# Fitting a minibinder to a YgjP-like metallopeptidase domain

The surface covered by this 74-residue minibinder was a patch of helices and adjoining loops on a bacterial YgjP-like metallopeptidase domain-containing protein. It mixed nonpolar side chains with polar groups and exposed backbone, and the binder met it with its third and fourth helices. All structures and outcomes here are a model's predictions, plausible but untested by experiment.

Target sequence: MITLTDKEERWKNNEDLKNAVTQWCDRIQVDVKEIQIRQMKRKWASISTNGRLTLNSELLDIPRELGEFVIVHELVHLIVPNHSKLFKCFMMAHLPDWEEREKRLKLQ

Starting binder: MTVAEEIFEKLEEARDMSKEEQKAVAEELREMIRKSDTLSEDDKEILEDLLVLFLYLEKSGFYRQLPFVKAYLQ

Predicted structure:
């Protein structure tokens, strides 16, 4: 049985991250005005009130699935700014295993 | 037709209404949620949060998201 940590895929580069954001924006039906990738000290990502998404460049160093969780989590905040039951509803709709990925991310 | 389905239908019908009319629709729907004895407490919370989005998101933003909530509550 292959564990989730045995998935070998990592992000290739910043372009790979930006392409994934574009694909997830289409799937979630939200728009971002700008994608920035840079090193961040205490966050994996942030999103501004103007729709600018900033991703931590350190996402390149962790499993792709965890970066996917970070992207989806931030994009859903464009719809629901808090972590209400509605936020969880959207997370379940787009990434059914999101809670497991969140737990794995916290262990990084 | 379930209470949730009726709520979704009324939200779709409200798409092109004025802000004042949409506020009145939201008040009507809050009462339907409150009075329902068939909606679970979790579903009531989800639907009440959805009405907040209905009033505060831009129109196109809200209606793009409505189908995902419909699918979840089905």

Each variant was built on, and compared with, the best design up to that point, called the parent sequence. Substitutions always refer to the binder.

## 1. Y56->E + Y72->T

Binder Y56, in helix 3, had no lasting contact with the target, while Y72, in helix 4, rested against target C89 and M92. The variant ranked higher and became the parent sequence.

T72 kept both neighbors and added a hydrogen bond to the backbone of C89, so a large ring seemed unnecessary there. Binder I46 also reached target L86, although R64 lost its salt bridge to target D31. E56 stayed clear of the target, making threonine the likelier, though unproven, source of the gain.

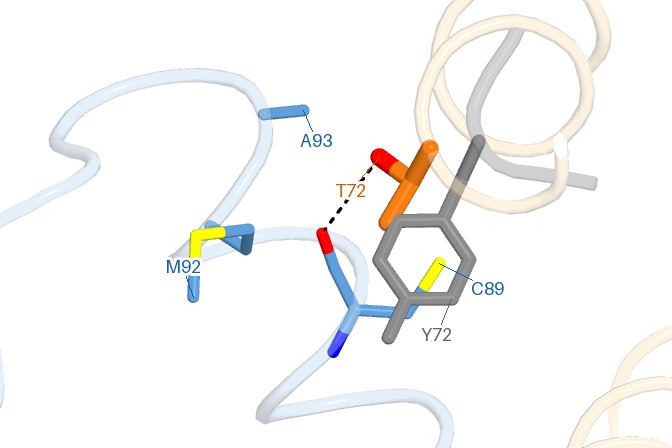
Y72->T beside target C89, M92 and A93, with the old side chain gray, the new one orange and target residues blue. Only one of the repeated predictions is pictured each time, with dashes for its possible hydrogen bonds; the discussion ignores those that don't recur across predictions.

## 2. D42->V + F68->M

D42, in helix 3, formed a salt bridge with target K85, and F68, in helix 4, lay against target Q29, F90 and H94. The modelled interaction got weaker, and the parent sequence was kept.

V42 lost touch with the lysine. M68 held on to F90 and H94 but traded Q29 for A93, and binder T72 lost its hydrogen bond. Either the missing charge or the swap of a flat ring for a flexible chain could have been responsible.

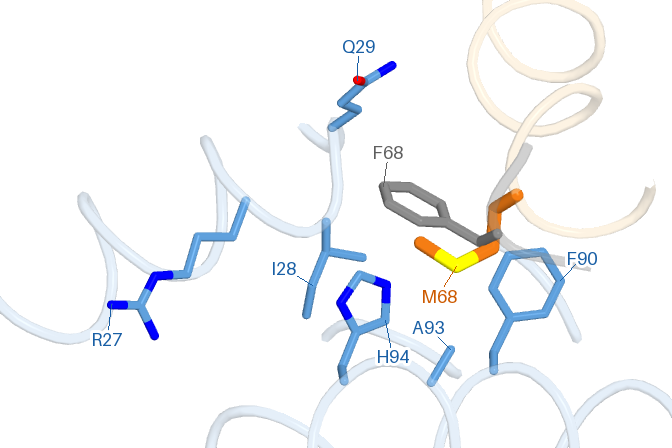
F68->M among target Q29, F90, A93 and H94.

## 3. L50->R + F68->L

L50, in helix 3, only grazed target L86, whereas F68 sat against target Q29, F90 and H94. This pair was computed to be highly unfavorable and was dropped.

The model could not place the binder reliably, so there were no new contacts to interpret. A long, charged arginine may have suited the surroundings of L86 poorly, or leucine may have been an inadequate substitute for the ring.

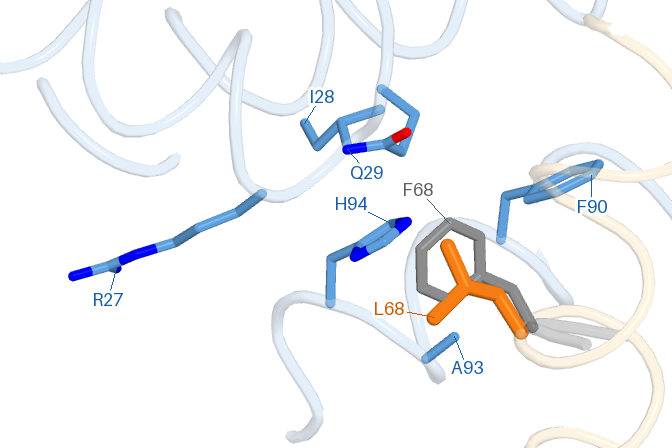
F68->L overlaid on the parent's pose, near target Q29, F90 and H94.

## 4. D49->Q + L57->K

D49, in helix 3, hydrogen-bonded to target S84 and touched L86. L57, in the following loop, had no regular partner on the target. Together the substitutions made the modelled interaction stronger, and both were carried forward.

Q49 preserved the aspartate's contacts and added a hydrogen bond to the backbone of L86. K57 lay along target I79 and hydrogen-bonded to the backbone of L78, a natural arrangement for a hydrocarbon stem with a charged tip. The added reach at one or both positions probably outweighed the loss of T72's hydrogen bond and of the contacts that binder I46 and V69 had made with L86.

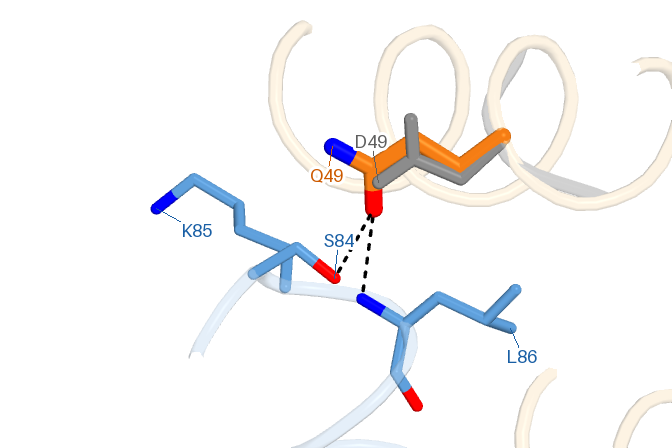
D49->Q next to target S84, K85 and L86.

## 5. E45->S + L53->D

Both positions were in helix 3, where E45 leaned on target K85 and L53 lightly brushed target I79, L86 and F90. The variant ranked far lower and was discarded.

No dependable binding arrangement emerged. Aspartate at 53 would have put a charge among nonpolar side chains, with little to replace the water it shed, which may be costly even where contact is light. Shortening E45 could also have contributed.

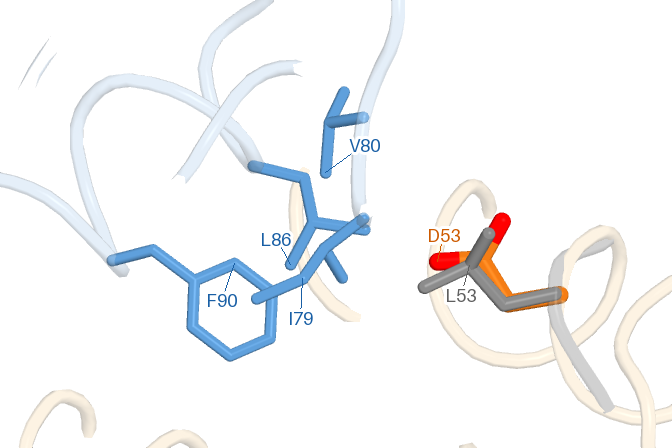
L53->D superimposed on the parent's pose, facing target I79, V80, L86 and F90.

## 6. D42->E + I46->L

D42 paired with the charge of target K85, and I46, a helical turn away, touched K85 and C89. Conservative as the substitutions were, the modelled interaction got much weaker, and neither was kept.

E42 retained the salt bridge, but L46 touched only C89, and binder F68 lost a contact with target I28. Isoleucine branches closer to the backbone than leucine and may have fitted better, though these small contact changes hardly explained so large a drop.

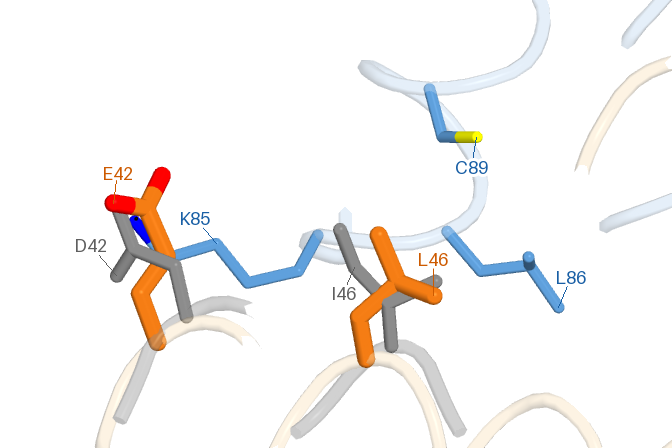
D42->E + I46->L alongside target K85, L86 and C89.

## 7. D42->A + E45->Q

D42 and E45 both touched target K85, with D42 supplying the salt bridge. Removing their charges was computed to be unfavorable, so the parent sequence stood.

Q45 still rested on the lysine, while A42 no longer engaged the target. As with valine in variant 2, a lower rank accompanied the loss of the salt bridge, suggesting that the acid at 42 was useful.

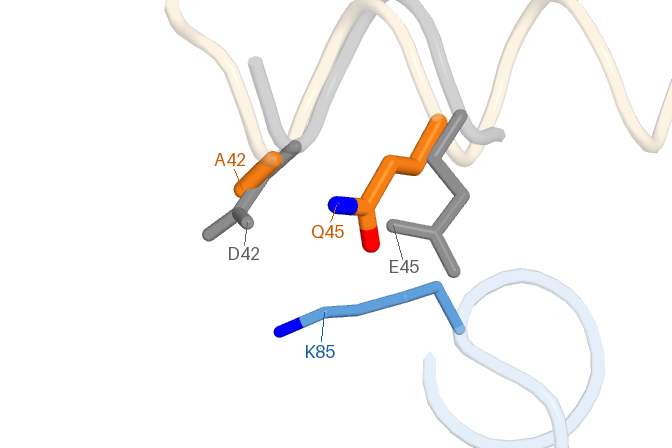
D42->A + E45->Q around target K85.

## 8. Q49->W + Q65->L

Q49 touched target L86 and hydrogen-bonded to its backbone and to S84. Q65, in helix 4, bonded to the backbone of target I28 and Q29 while lying against I79 and F90. The variant fell far below the parent sequence in rank and was set aside.

The binder's position became too uncertain to assign contacts. Leucine's side chain cannot form hydrogen bonds, and bulky tryptophan is a poor mimic of glutamine, so polar anchoring may have failed at either site.

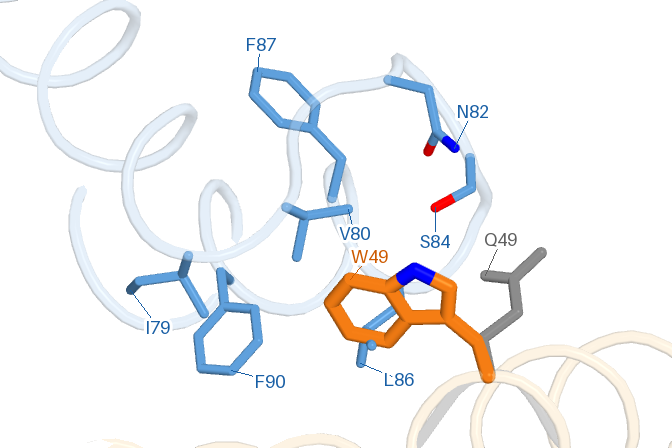
Q49->W laid over the parent's pose, near target V80, S84, L86 and F87.

## 9. E45->Q + Q49->E

E45 lay against target K85, and Q49 bonded to target S84 and the L86 backbone. With acid and amide exchanged, the modelled interaction was essentially unchanged, and the parent sequence remained.

Both new residues reproduced the old contacts. Length and hydrogen bonding therefore seemed to matter more than charge at 49, unless the two changes offset each other. The tolerance of Q45 also pointed to D42->A as the likelier problem in variant 7.

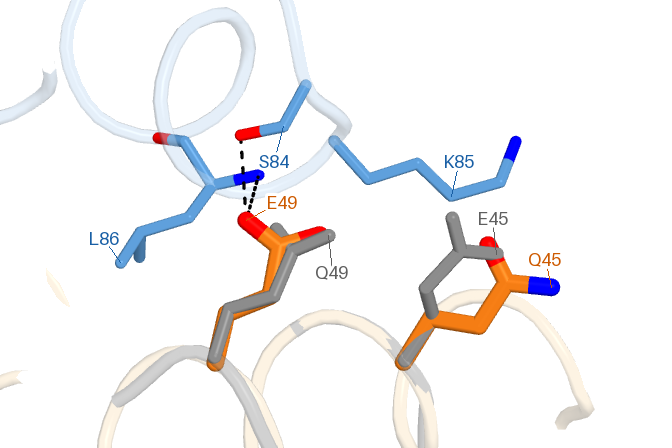
E45->Q + Q49->E by target S84, K85 and L86.

## 10. E45->T + R64->G

E45 touched target K85, while R64, in helix 4, lay along target Q29 and formed a salt bridge with D31 in this parent's model. The combination was computed to be strongly unfavorable and went no further.

T45 still reached K85, but G64 made only glancing contact with Q29. Glycine removed the whole side chain and also tends to destabilize helices, making it the more plausible culprit, although threonine is not an ideal helix residue either.

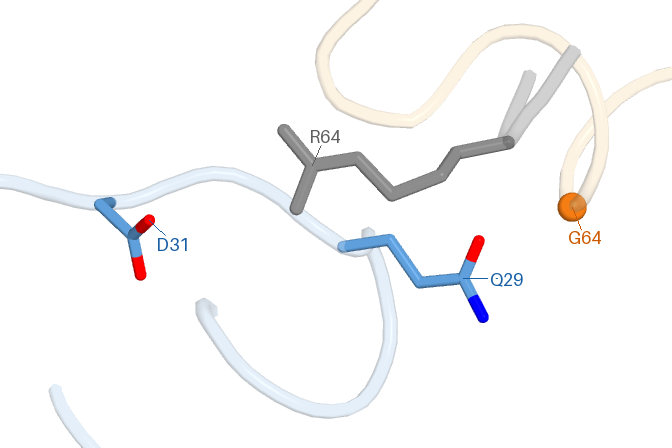
R64->G opposite target Q29 and D31.

## 11. Q49->D + Q65->K

Q49 bonded to target S84 and the L86 backbone, and Q65 to the backbone of target I28 and Q29. This variant ranked much lower, leaving the parent sequence in place.

D49 kept S84 but lost the backbone bond. K65 still touched I79 and F90 and bonded to Q29, but not to I28. Glutamine can both donate and accept hydrogen bonds, whereas lysine only donates, which may have mattered here. Binder F68 also slipped off I28 and Q29, and new contacts made by R64, F68 and V69 evidently did not compensate.

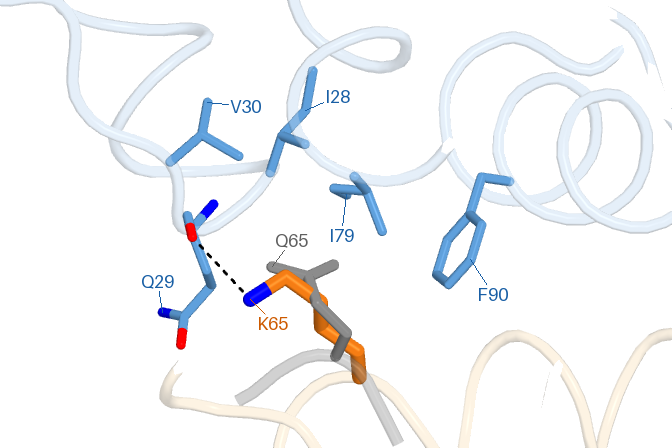
Q65->K between target I28, Q29, I79 and F90.

## 12. G61->L + T72->V

G61, in helix 4, had no persistent target contact. T72 touched target C89 but no longer hydrogen-bonded to it. The pair was computed to be favorable and gave the new parent sequence.

V72, shaped like threonine but entirely nonpolar, contacted both C89 and A93. L61 just skimmed target Q29, V30 and L78. Binder I46 regained target L86, and R64 bonded to the Q29 backbone. Better nonpolar packing at 72, a steadier helix without glycine, or both could account for the gain.

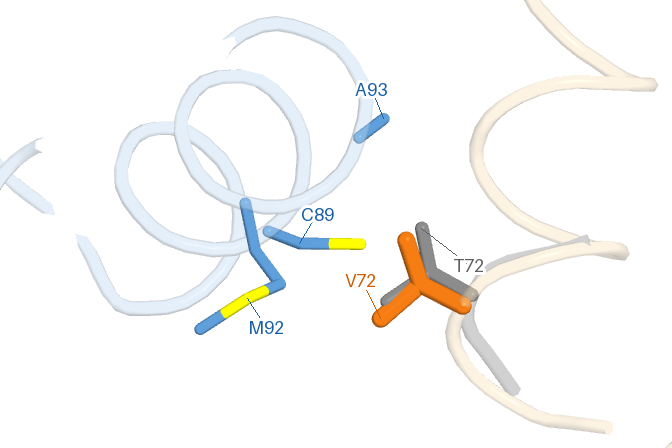
T72->V against target C89, M92 and A93.

## 13. K57->V + F68->D

K57 bonded to the backbone of target L78 and lay along I79, while F68 rested on target F90 and H94. The modelled interaction weakened sharply, and the variant was rejected.

V57 lost the hydrogen bond and scarcely reached I79. D68 touched F90 and A93 and gained a hydrogen bond to H94, but that was probably a poor return for putting a charge on a largely nonpolar patch. Binder I46 also lost target L86.

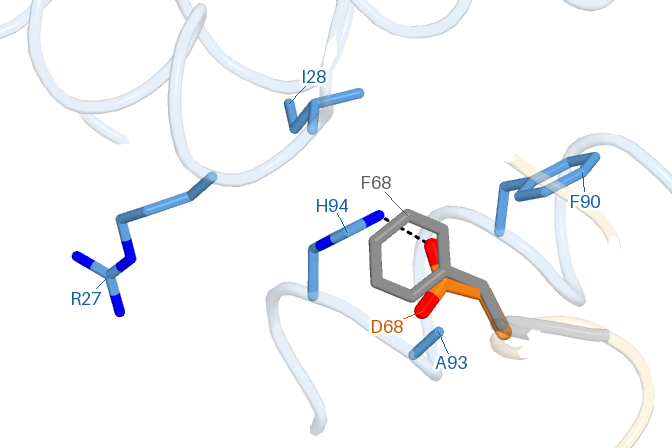
F68->D near target F90, A93 and H94.

## 14. I46->L + F68->L

I46 contacted target K85, L86 and C89, and F68 contacted target F90 and H94. The double-leucine variant ranked far lower and was not retained.

L46 lost K85, as it had in variant 6. L68 touched F90, A93 and H94, but binder V69 came away from C89 and V72 from A93. Being hydrophobic was apparently not enough, and shape seemed to matter at one or both positions.

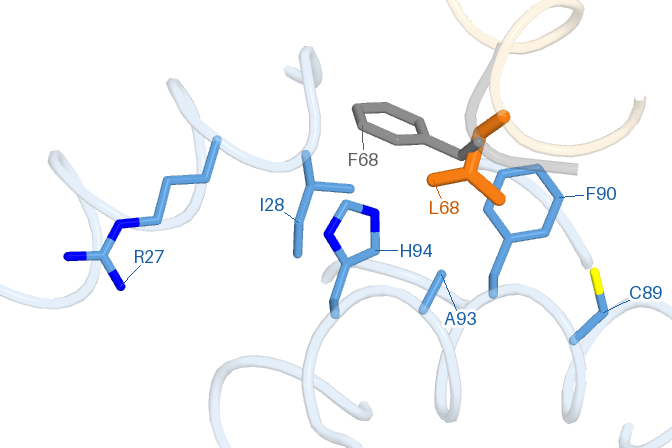
F68->L beside target C89, F90, A93 and H94.

## 15. R64->Y + Q65->V

R64 lay along target Q29 and bonded to its backbone. Q65 bonded to the backbone of target I28 and Q29 and touched I79 and F90. Replacing both was computed to be very unfavorable, so the parent sequence was unchanged.

The binder shifted on the target. Y64 still touched Q29 but bonded to the R27 backbone instead, and V65 kept only F90. Binder V69 lost C89 and F90, and I46 lost L86, suggesting that the original hydrogen bonds had helped align the wider interface.

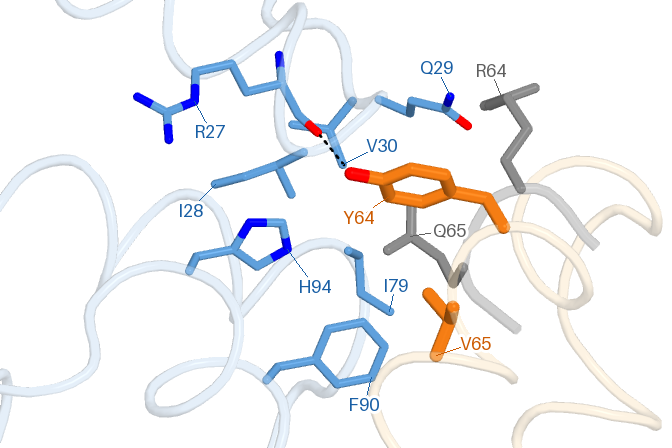
R64->Y + Q65->V near target R27, I28, Q29 and F90.

## 16. I46->E + V72->I

I46 sat against target K85, L86 and C89, and V72 against target C89 and A93. The modelled interaction became far weaker, and neither substitution was adopted.

E46 only brushed K85 and C89, forming no salt bridge despite the nearby lysine. I72 lost A93, and binder V69 lost C89. R64 recovered its salt bridge to target D31 and F68 reached A93, but the loss of close nonpolar packing probably counted for more.

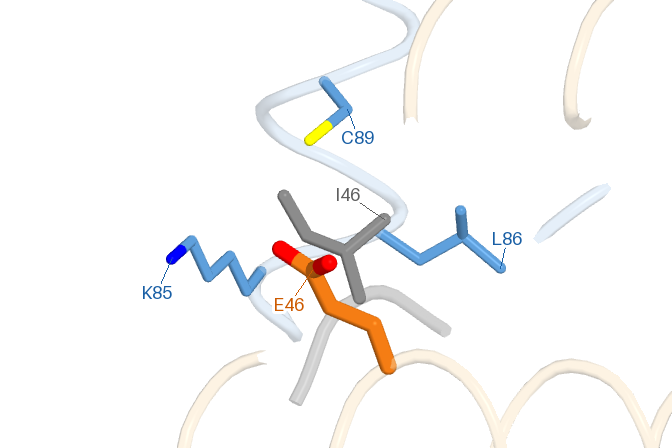
I46->E next to target K85, L86 and C89.

## What this target wants from a binder

The best design was variant 12, which ranked far higher than the start and had a confidently predicted interface. It carried D49->Q + Y56->E + L57->K + G61->L + Y72->V.

Final binder: MTVAEEIFEKLEEARDMSKEEQKAVAEELREMIRKSDTLSEDDKEILEQLLVLFLEKEKSLFYRQLPFVKAVLQ

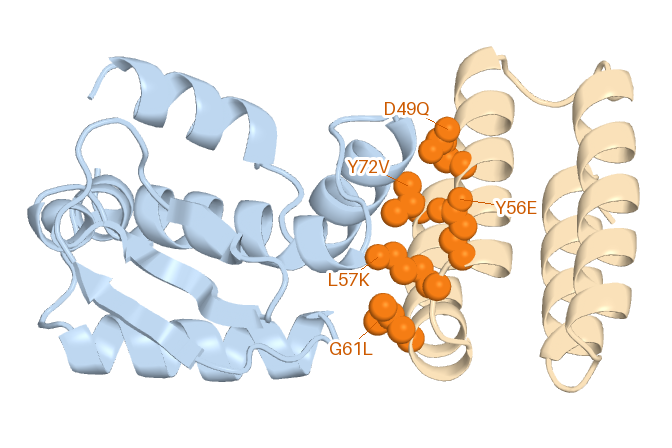
The final complex, with the target pale blue, the binder pale orange and side chains that differ from the start as orange spheres.

Because substitutions came in pairs, the preferences of individual positions remain inferences. At the center, the predictions favored well-fitted nonpolar side chains: binder I46 against target K85, L86 and C89, L53 against L86, aromatic F68 against F90 and H94, and compact V69 and V72 around C89, F90 and A93.

Around that center, they favored polar side chains that reached the target's backbone, with binder Q65 bonding to I28 and Q29, R64 to Q29, and K57 to L78. An aspartate at 42 suited target K85, while 45 appeared to accept glutamate or glutamine. So did 49, although the final model retained only its contact with target L86 and not its earlier hydrogen bonds.

The predictions argued against adding charges at 46, 50, 53 or 68, putting glycine at 64, or replacing Q65. Even mild exchanges deserved caution, since every variant that gave up I46 or F68 ranked lower, including those that used leucine.